# Recognition of an Rrf2 family regulator by a helical minibinder

The target was an Rrf2 family transcriptional regulator from Planctomycetota. Its binding site combined a helical surface with neighbouring strands and a loop, placing several arginines around small nonpolar side chains. All structures and binding effects described here were computed, and none was measured.

Target sequence: MLVSARVHYASIALAELARCQSNVAPVAVREITAKHDIPGPFLVQILQALRSAGWVQSIRGSQGGYRLIADPAELTLLEIADAIGCAETSCGKENGPDQKTLLERELQGTWDRASDAWRRVLGGITLAEIVERASADDGTMFYI

Starting sequence of the 70-residue binder: SPSPILEKYEEEVADIMDDLKQFMTKKQFKEFKKEFKAAKDSGAFDGFEDMDEILKKMLAIMEAVMARNN

In silico complex, binder last:
């Protein structure tokens, strides 16, 4: 999988909050877990990370839940991946230019080009675009 | 009993409490709060450095409570 489960479900949670943005009531954690079949403890960890990123607000109480603070038209999938996922690679760490073999430099250059392409694609896609396309594909009526 | 790390993340802990409550029965959540308080009073959170460590411990307490009651 090109993105971690953490980034994947964080994107789903943000998309769900964006879809419900016009609602008066905040979205309960249980609504997200039930709709998208996400383990409760996993979603709780994700929501804490999203709150730390400043993208969601928690509302306490019996009618509480979460609201989106971020503008879905300005939040890119790249920003989500960078903030929620670790951008570390499983390839070896760089120790300095003089400690790399020629083969290692060539492979790293290839990995860097792949990473740049991946970042370019995700940086061009907003949360709002995902929500809009999912609504159109599902046959859901557009907002007016 | 003051825990500096729990004081620092007091609002996050409260938010997490409300979240976890949704996955427990009333009886389970009452027991979870007792276990969390006991862990706090015993110093189990002392030496933690960030919210991730706090959350991991809270989830472990919840798992133990749910295993005992189901």
């Amino acid at each position: 999988m090109l993105v971690s489960a953490r980034v994947h479900y964080a994107s789903i949670a943000l998309a769900e909050l964006a879809r419900c943005q016009s609602n008066v009531a905040p979205v309960a954690v249980r609504e997200i877990t039930a709709k998208h079949d996400i383990p409760g403890p996993f979603l709780v960890q994700i929501l804490q990370a999203l709150r730390s990123a400043g993208w969601v607000q928690s509302i306490r109480g019996s009618q509480g839940g979460y609201r989106l603070i971020a503008d879905p038209a300005e939040l890119t999938l790249l920003e989500i991946a960078d903030a929620i996922g670790c951008a570390e690679t499983s390839c070896g760490k760089e120790n300095g230019p003089d400690q790399k073999t020629l083969l290692e430099r060539e492979l790293q250059g290839t990995w860097d080009r792949a990473s740049d392409a991946w970042r370019r694609v995700l940086g061009g896609i907003t949360l709002a675009e995902i929500v809009e396309r999912a609504s159109a594909d599902d046959g859901t009526m557009f907002y007016i | 009993s003051p825990s500096p790390i729990l004081e620092k993340y007091e609002e996050e802990v409260a938010d997490i409490m409300d979240d976890l409550k949704q996955f427990m029965t009333k009886k389970q959540f009452k027991e979870f709060k007792k276990e969390f308080k006991a862990a706090k009073d015993s110093g189990a959170f002392d030496g933690f450095e960030d919210m991730d460590e706090i959350l991991k411990k809270m989830l472990a307490i919840m798992e133990a409570v749910m295993a005992r009651n189901n």

Binder helix 1 supplied most of the starting interface. Its E11, A14, D15 and D18 gathered around target R60, while D19, L20, Q22 and F23 faced the region of target V29 and V44. From binder helix 3, M51, L55, L59 and M62 lay along target P41, Q45 and Q48. Each variant was made from the best design so far, called the baseline, and compared with it.

## Helix 1 and the edge of helix 3

The variant with E12→Q and D19→L scored far below the starting design. Binder E12 had rested against target Q48 and R51, while D19 had touched target V29, V44 and Y66 and formed a hydrogen bond with the tyrosine. Both substitutions removed a negative charge, and a leucine side chain could not supply that bond. The complex could not be modelled with confidence, so the new contacts were unknown.

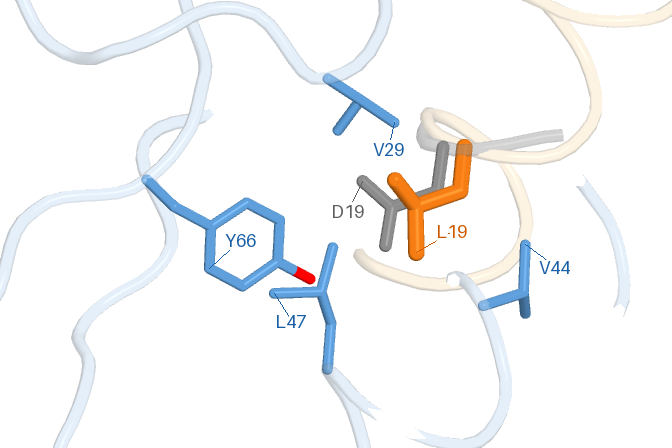
Binder D19→L beside target V29, V44, L47 and Y66, with the old side chain in gray, the new one in orange and target residues in blue. Each close-up shows one of several predicted models, with close polar atoms joined by dashes; the text goes by what most predictions agree on, which may be fewer bonds.

Computed binding went down with D15→G and F23→Y. Binder D15 had formed salt bridges to target R51 and R60 and a hydrogen bond to S58, and binder F23 had covered target V29, R30, T33 and G40. Glycine gave up the carboxylate and may have loosened the helix, while tyrosine added a hydroxyl to a packed ring. No reliable placement emerged to distinguish these possible costs.

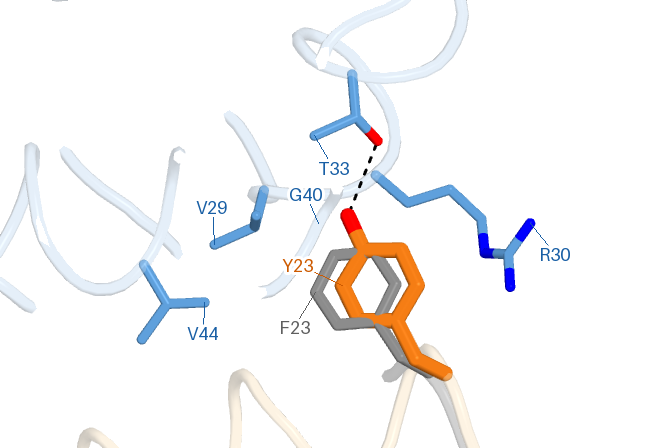
Binder F23→Y with target V29, R30, T33, G40 and V44.

The pair Q22→E and M66→V came out ahead in the prediction. Binder Q22 had hydrogen-bonded to the backbone of target R30; E22 also made a backbone hydrogen bond with that arginine and added a salt bridge. Binder D19 gained a salt bridge to target R51 as well. Position 66, in helix 3, made no lasting target contact with either side chain, so charge pairing was the likelier source of the gain. Both substitutions entered the baseline.

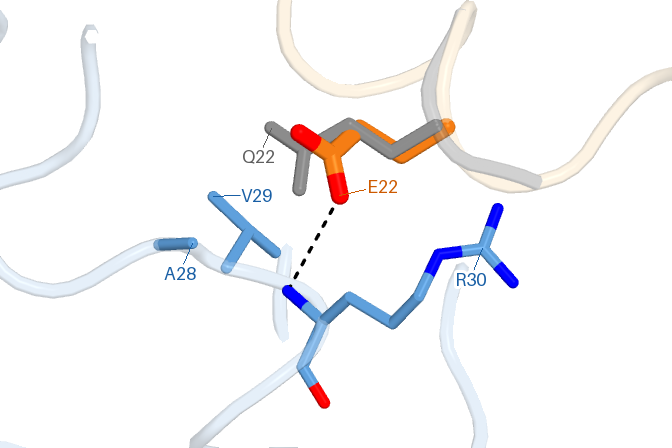
Binder Q22→E with target A28, V29 and R30.

Combining E22→Q with L55→N was predicted to be severely damaging. The reversion removed the charge facing target R30, and asparagine put a small polar group where binder L55 had lain against target Q45 and Q48. The binder could no longer be placed confidently. Since Q22 had been compatible with a defined complex at the start, suspicion fell more on position 55.

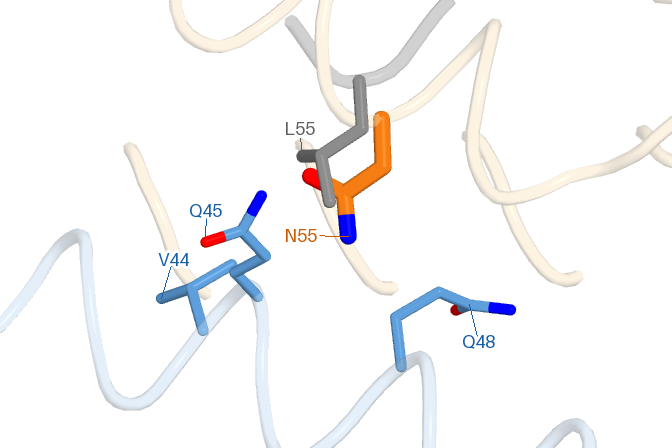
Binder L55→N with target V44, Q45 and Q48.

## The face of helix 1, from target V29 to R60

With D19→Q and F23→L, the design was far inferior by the score. Binder Q19 touched target V29 and Y66 but lacked the aspartate's salt bridge to R51 and hydrogen bond to Y66. Binder L23 kept the ring's contacts with target V29 and G40 while losing T33 and V44. Polar bonding and packing had both thinned, and this variant alone could not apportion the loss.

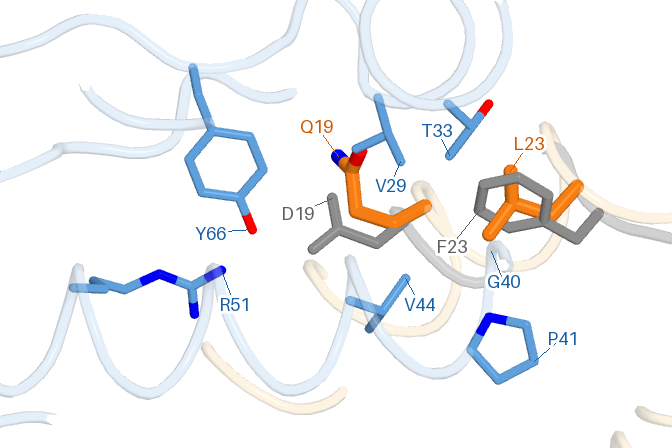
Binder D19→Q and F23→L with target residues including V29, G40, V44, R51 and Y66.

The substitutions D18→F and F23→V were predicted to be tolerated, scoring about level with the baseline, which was retained. Binder F18 still leaned on target R60, though the hydrogen bond to the G61 backbone disappeared. Binder V23 reached only target G40 and V44, and D15 gained a hydrogen bond to target S58. Apparently neither the acid at 18 nor the ring at 23 was indispensable, although opposing effects could have cancelled.

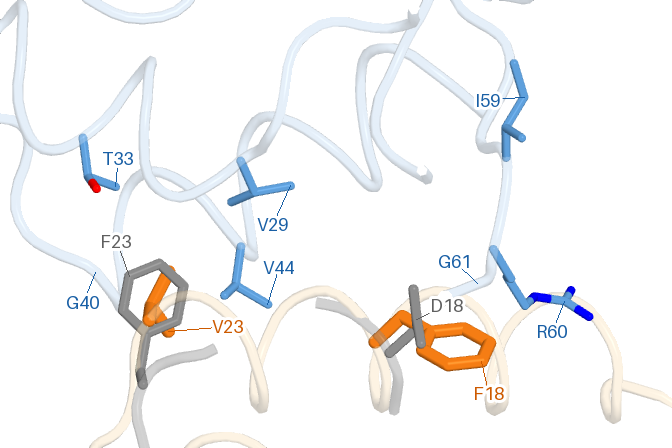
Binder F23→V and D18→F with target residues including V29, G40, V44, R60 and G61.

Computed binding was essentially unchanged by E12→Q and L20→A, and neither was adopted. Binder Q12 settled against target R51, which E12 had only grazed, while A20 lost the leucine's contact with target V44. Elsewhere, binder E11 lost its salt bridge to target R60 and D15 gained a hydrogen bond to target S58. Tolerance of E12→Q here suggested that D19→L had been the main liability in the first variant.

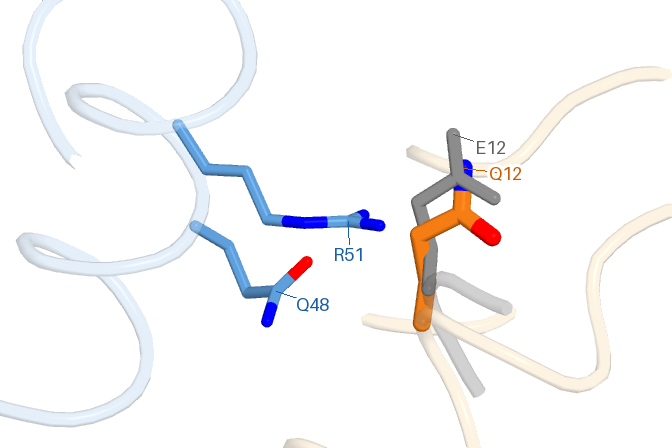
Binder E12→Q with target Q48 and R51.

The variant carrying D15→L and D18→W scored below the baseline. Binder L15 fitted against target R51, S58 and R60 but could not form the aspartate's salt bridges. Binder W18 touched target G61 without the former hydrogen bond, and the bridge from binder D19 to target R51 also vanished. Nonpolar contact seemed a poor replacement for charge pairing beside these arginines.

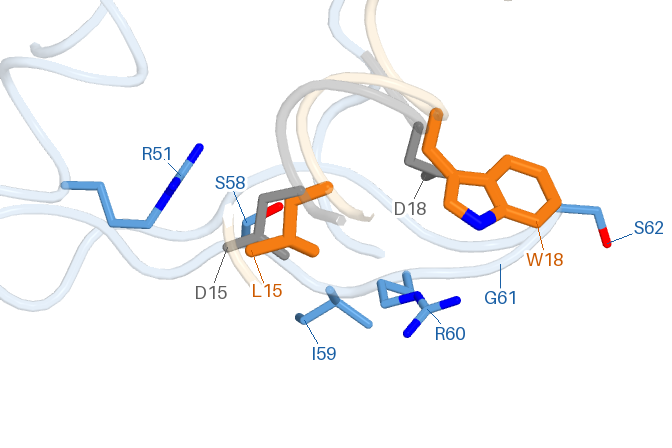
Binder D15→L and D18→W with target residues including R51, S58, R60 and G61.

Together, A14→L and F23→L were predicted to be advantageous, and both joined the baseline. Binder L14 met target R60 as alanine had, perhaps covering more of the arginine's aliphatic stem. Binder L23 touched target V29 and G40, and neighbouring E22 gained packing against V29 and a hydrogen bond to its backbone. The smaller residue at 23 may have let this end of the helix seat better, though neither substitution was isolated. The result also pointed to D19→Q as the cause of the earlier loss involving L23.

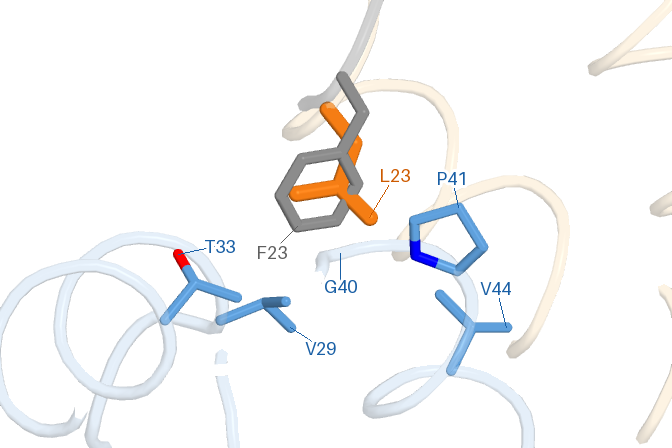
Binder F23→L with target V29, T33, G40, P41 and V44.

## Both helices around target V44

Computed binding fell steeply with I16→W and D19→W. Binder I16 had only brushed target V44, Q48 and R51, whereas D19 had bonded to target R51 and Y66. No dependable model of the complex resulted. Two indole rings a helical turn apart may have crowded the interface, besides displacing the carboxylate.

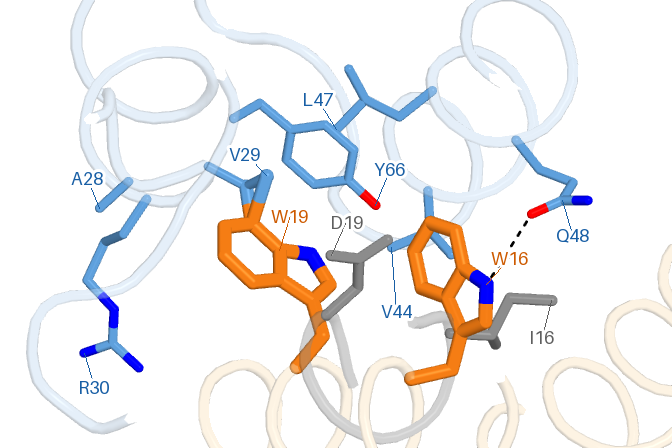
Binder D19→W and I16→W with target residues including V29, V44, Q48 and Y66.

The combination of I16→Y and M62→F came out far behind in the prediction. Binder Y16 pressed against target V44, and F62 kept the methionine's contact with target P41. However, binder E22 lost its hydrogen bonds to the backbone of target V29 and R30, and L55 left target Q45. The larger rings may have shifted the binder at the expense of contacts elsewhere.

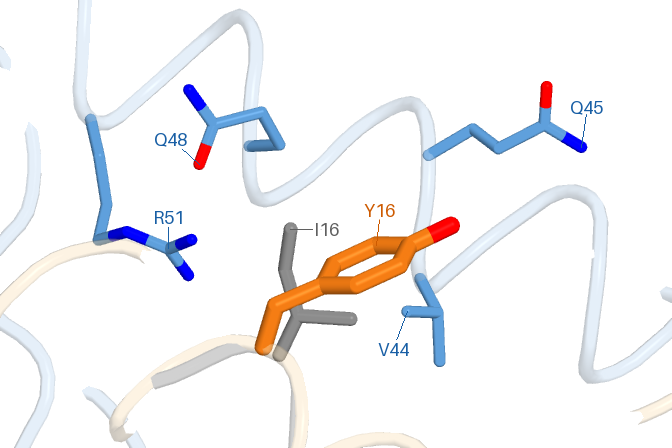
Binder I16→Y with target V44, Q45, Q48 and R51.

Pairing E11→L with I16→Y gave a design far inferior by the score. Binder L11 kept a backbone hydrogen bond to target R60 but exchanged the salt bridge for packing, and Y16 scarcely reached target R51. The lost charge could have mattered, yet every aromatic residue tried at 16 had accompanied a large decline. That pattern suggested a size limit, although these contacts showed no clear obstruction.

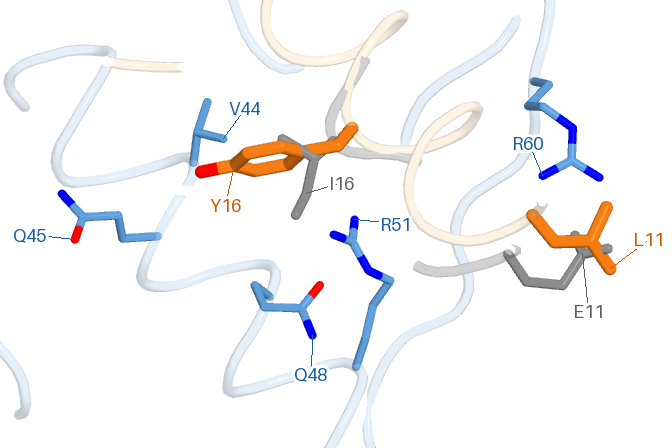
Binder I16→Y and E11→L with target V44, Q45, Q48, R51 and R60.

The substitutions D19→Y and M62→I were predicted to be highly damaging. Tyrosine replaced the short acid that had linked target R51 and Y66, and isoleucine replaced the flexible chain lying on target P41. The binding geometry became uncertain. Earlier results at position 19 made it the more probable culprit, without clearing position 62.

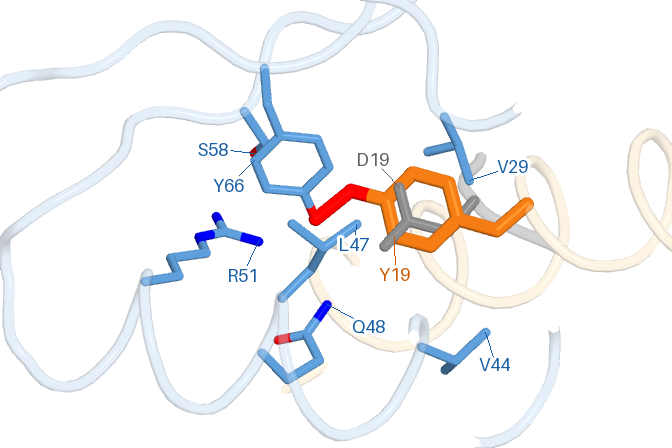
Binder D19→Y with target residues including V29, V44, R51 and Y66.

With L14→F and L55→F, the variant scored far below the baseline. Binder F14 remained on target R60, and F55 added target V44 to the leucine's contacts with Q45 and Q48. On either side of it in helix 3, M51 lost target Q48 and L59 lost target Q45. The ring at 55 may have propped its neighbours away from the surface, though a cost at 14 remained possible.

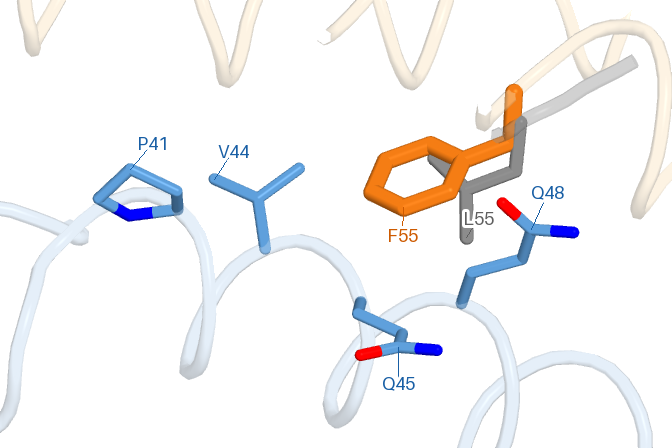
Binder L55→F with target P41, V44, Q45 and Q48.

The variant bearing I16→V and L59→I was superior by the score and became the baseline. Binder V16 made the same glancing contacts with target V44, Q48 and R51 as isoleucine had. Binder I59 retained target Q45 but gave up P41 and V44, while binder L23 picked up P41. These contacts did not readily explain the gain; a subtly better fit between the helices was one possibility.

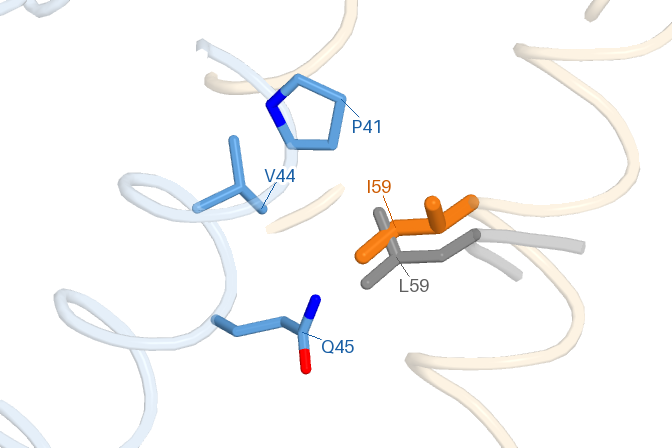
Binder L59→I with target P41, V44 and Q45.

## The site formed by target R51, S58 and R60

Computed binding dropped sharply with D15→L and L55→H. Binder L15 touched target R51, S58 and R60 without the aspartate's salt bridges or hydrogen bond, and binder E11 and D18 lost their hold on R60. Binder H55 met target V44 and Q48 but no longer Q45. As in the earlier L15 variant, polar contacts unravelled beyond the substituted position, suggesting that D15 helped organize its neighbours, though histidine may have added to the loss.

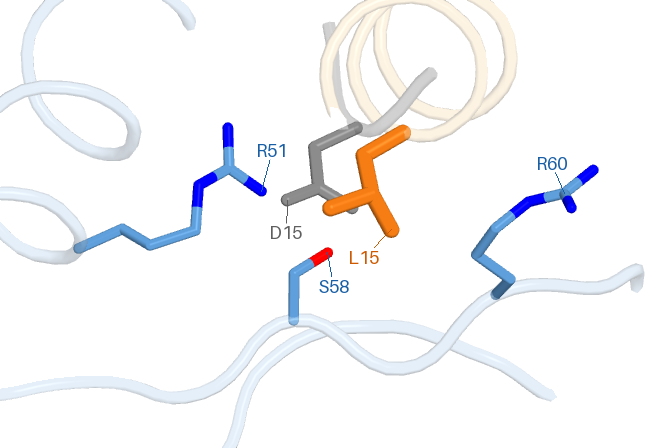
Binder D15→L with target R51, S58 and R60.

The pair D15→N and E22→L finished far behind the baseline in the prediction. Binder N15 preserved the hydrogen bond to target S58 but neither salt bridge, and L22 made no persistent contact where glutamate had held target V29 and R30. Binder E11 and D19 also lost their salt bridges, although D18 gained one to target R60. Asparagine's near match in shape suggested that charge mattered at 15, but the loss at 22 prevented a clean attribution.

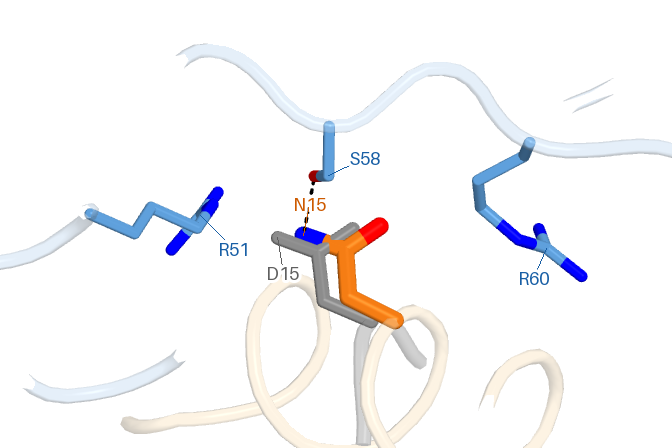
Binder D15→N with target R51, S58 and R60.

## The assembled interface

The best design carried A14→L, I16→V, Q22→E, F23→L, L59→I and M66→V. It scored far above the starting design, and its interface was predicted with confidence.

Final binder sequence: SPSPILEKYEEEVLDVMDDLKELMTKKQFKEFKKEFKAAKDSGAFDGFEDMDEILKKMIAIMEAVVARNN

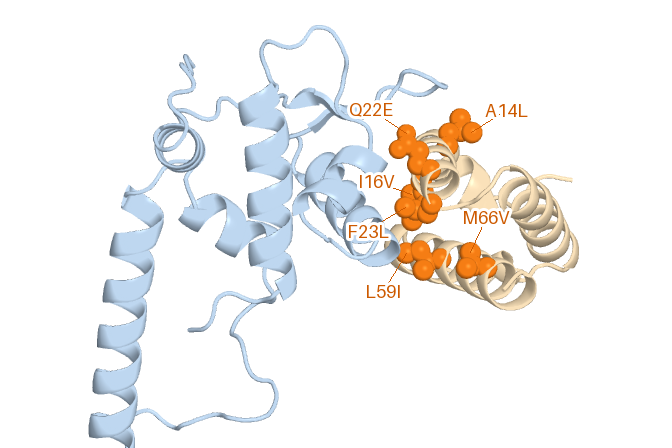
The whole final complex, with the target in pale blue, the binder in pale orange and side chains that differ from the start as orange spheres.

Because substitutions came in pairs, preferences at single positions remained inferences. The predictions favored a row of acids along binder helix 1: E11 facing target R60, D15 joining target R51, S58 and R60, D19 joining target R51 and Y66, and E22 holding target R30 and the adjacent backbone. The evidence was strongest for the aspartates at 15 and 19, where every replacement, even an amide, accompanied lower computed binding.

Around those acids, the predictions favored moderate aliphatic side chains: leucine at binder position 14 against target R60, leucine at 23 over target G40 and P41, and a compact valine at 16. Binder M51, L55, I59 and M62 completed the interface along target Q48, Q45 and P41. Binder positions 12, 18 and 20 appeared more permissive. The changes to avoid, by these predictions, were loss of charge at 15, 19 or 22, aromatic bulk at 16, and polar or aromatic replacements for L55.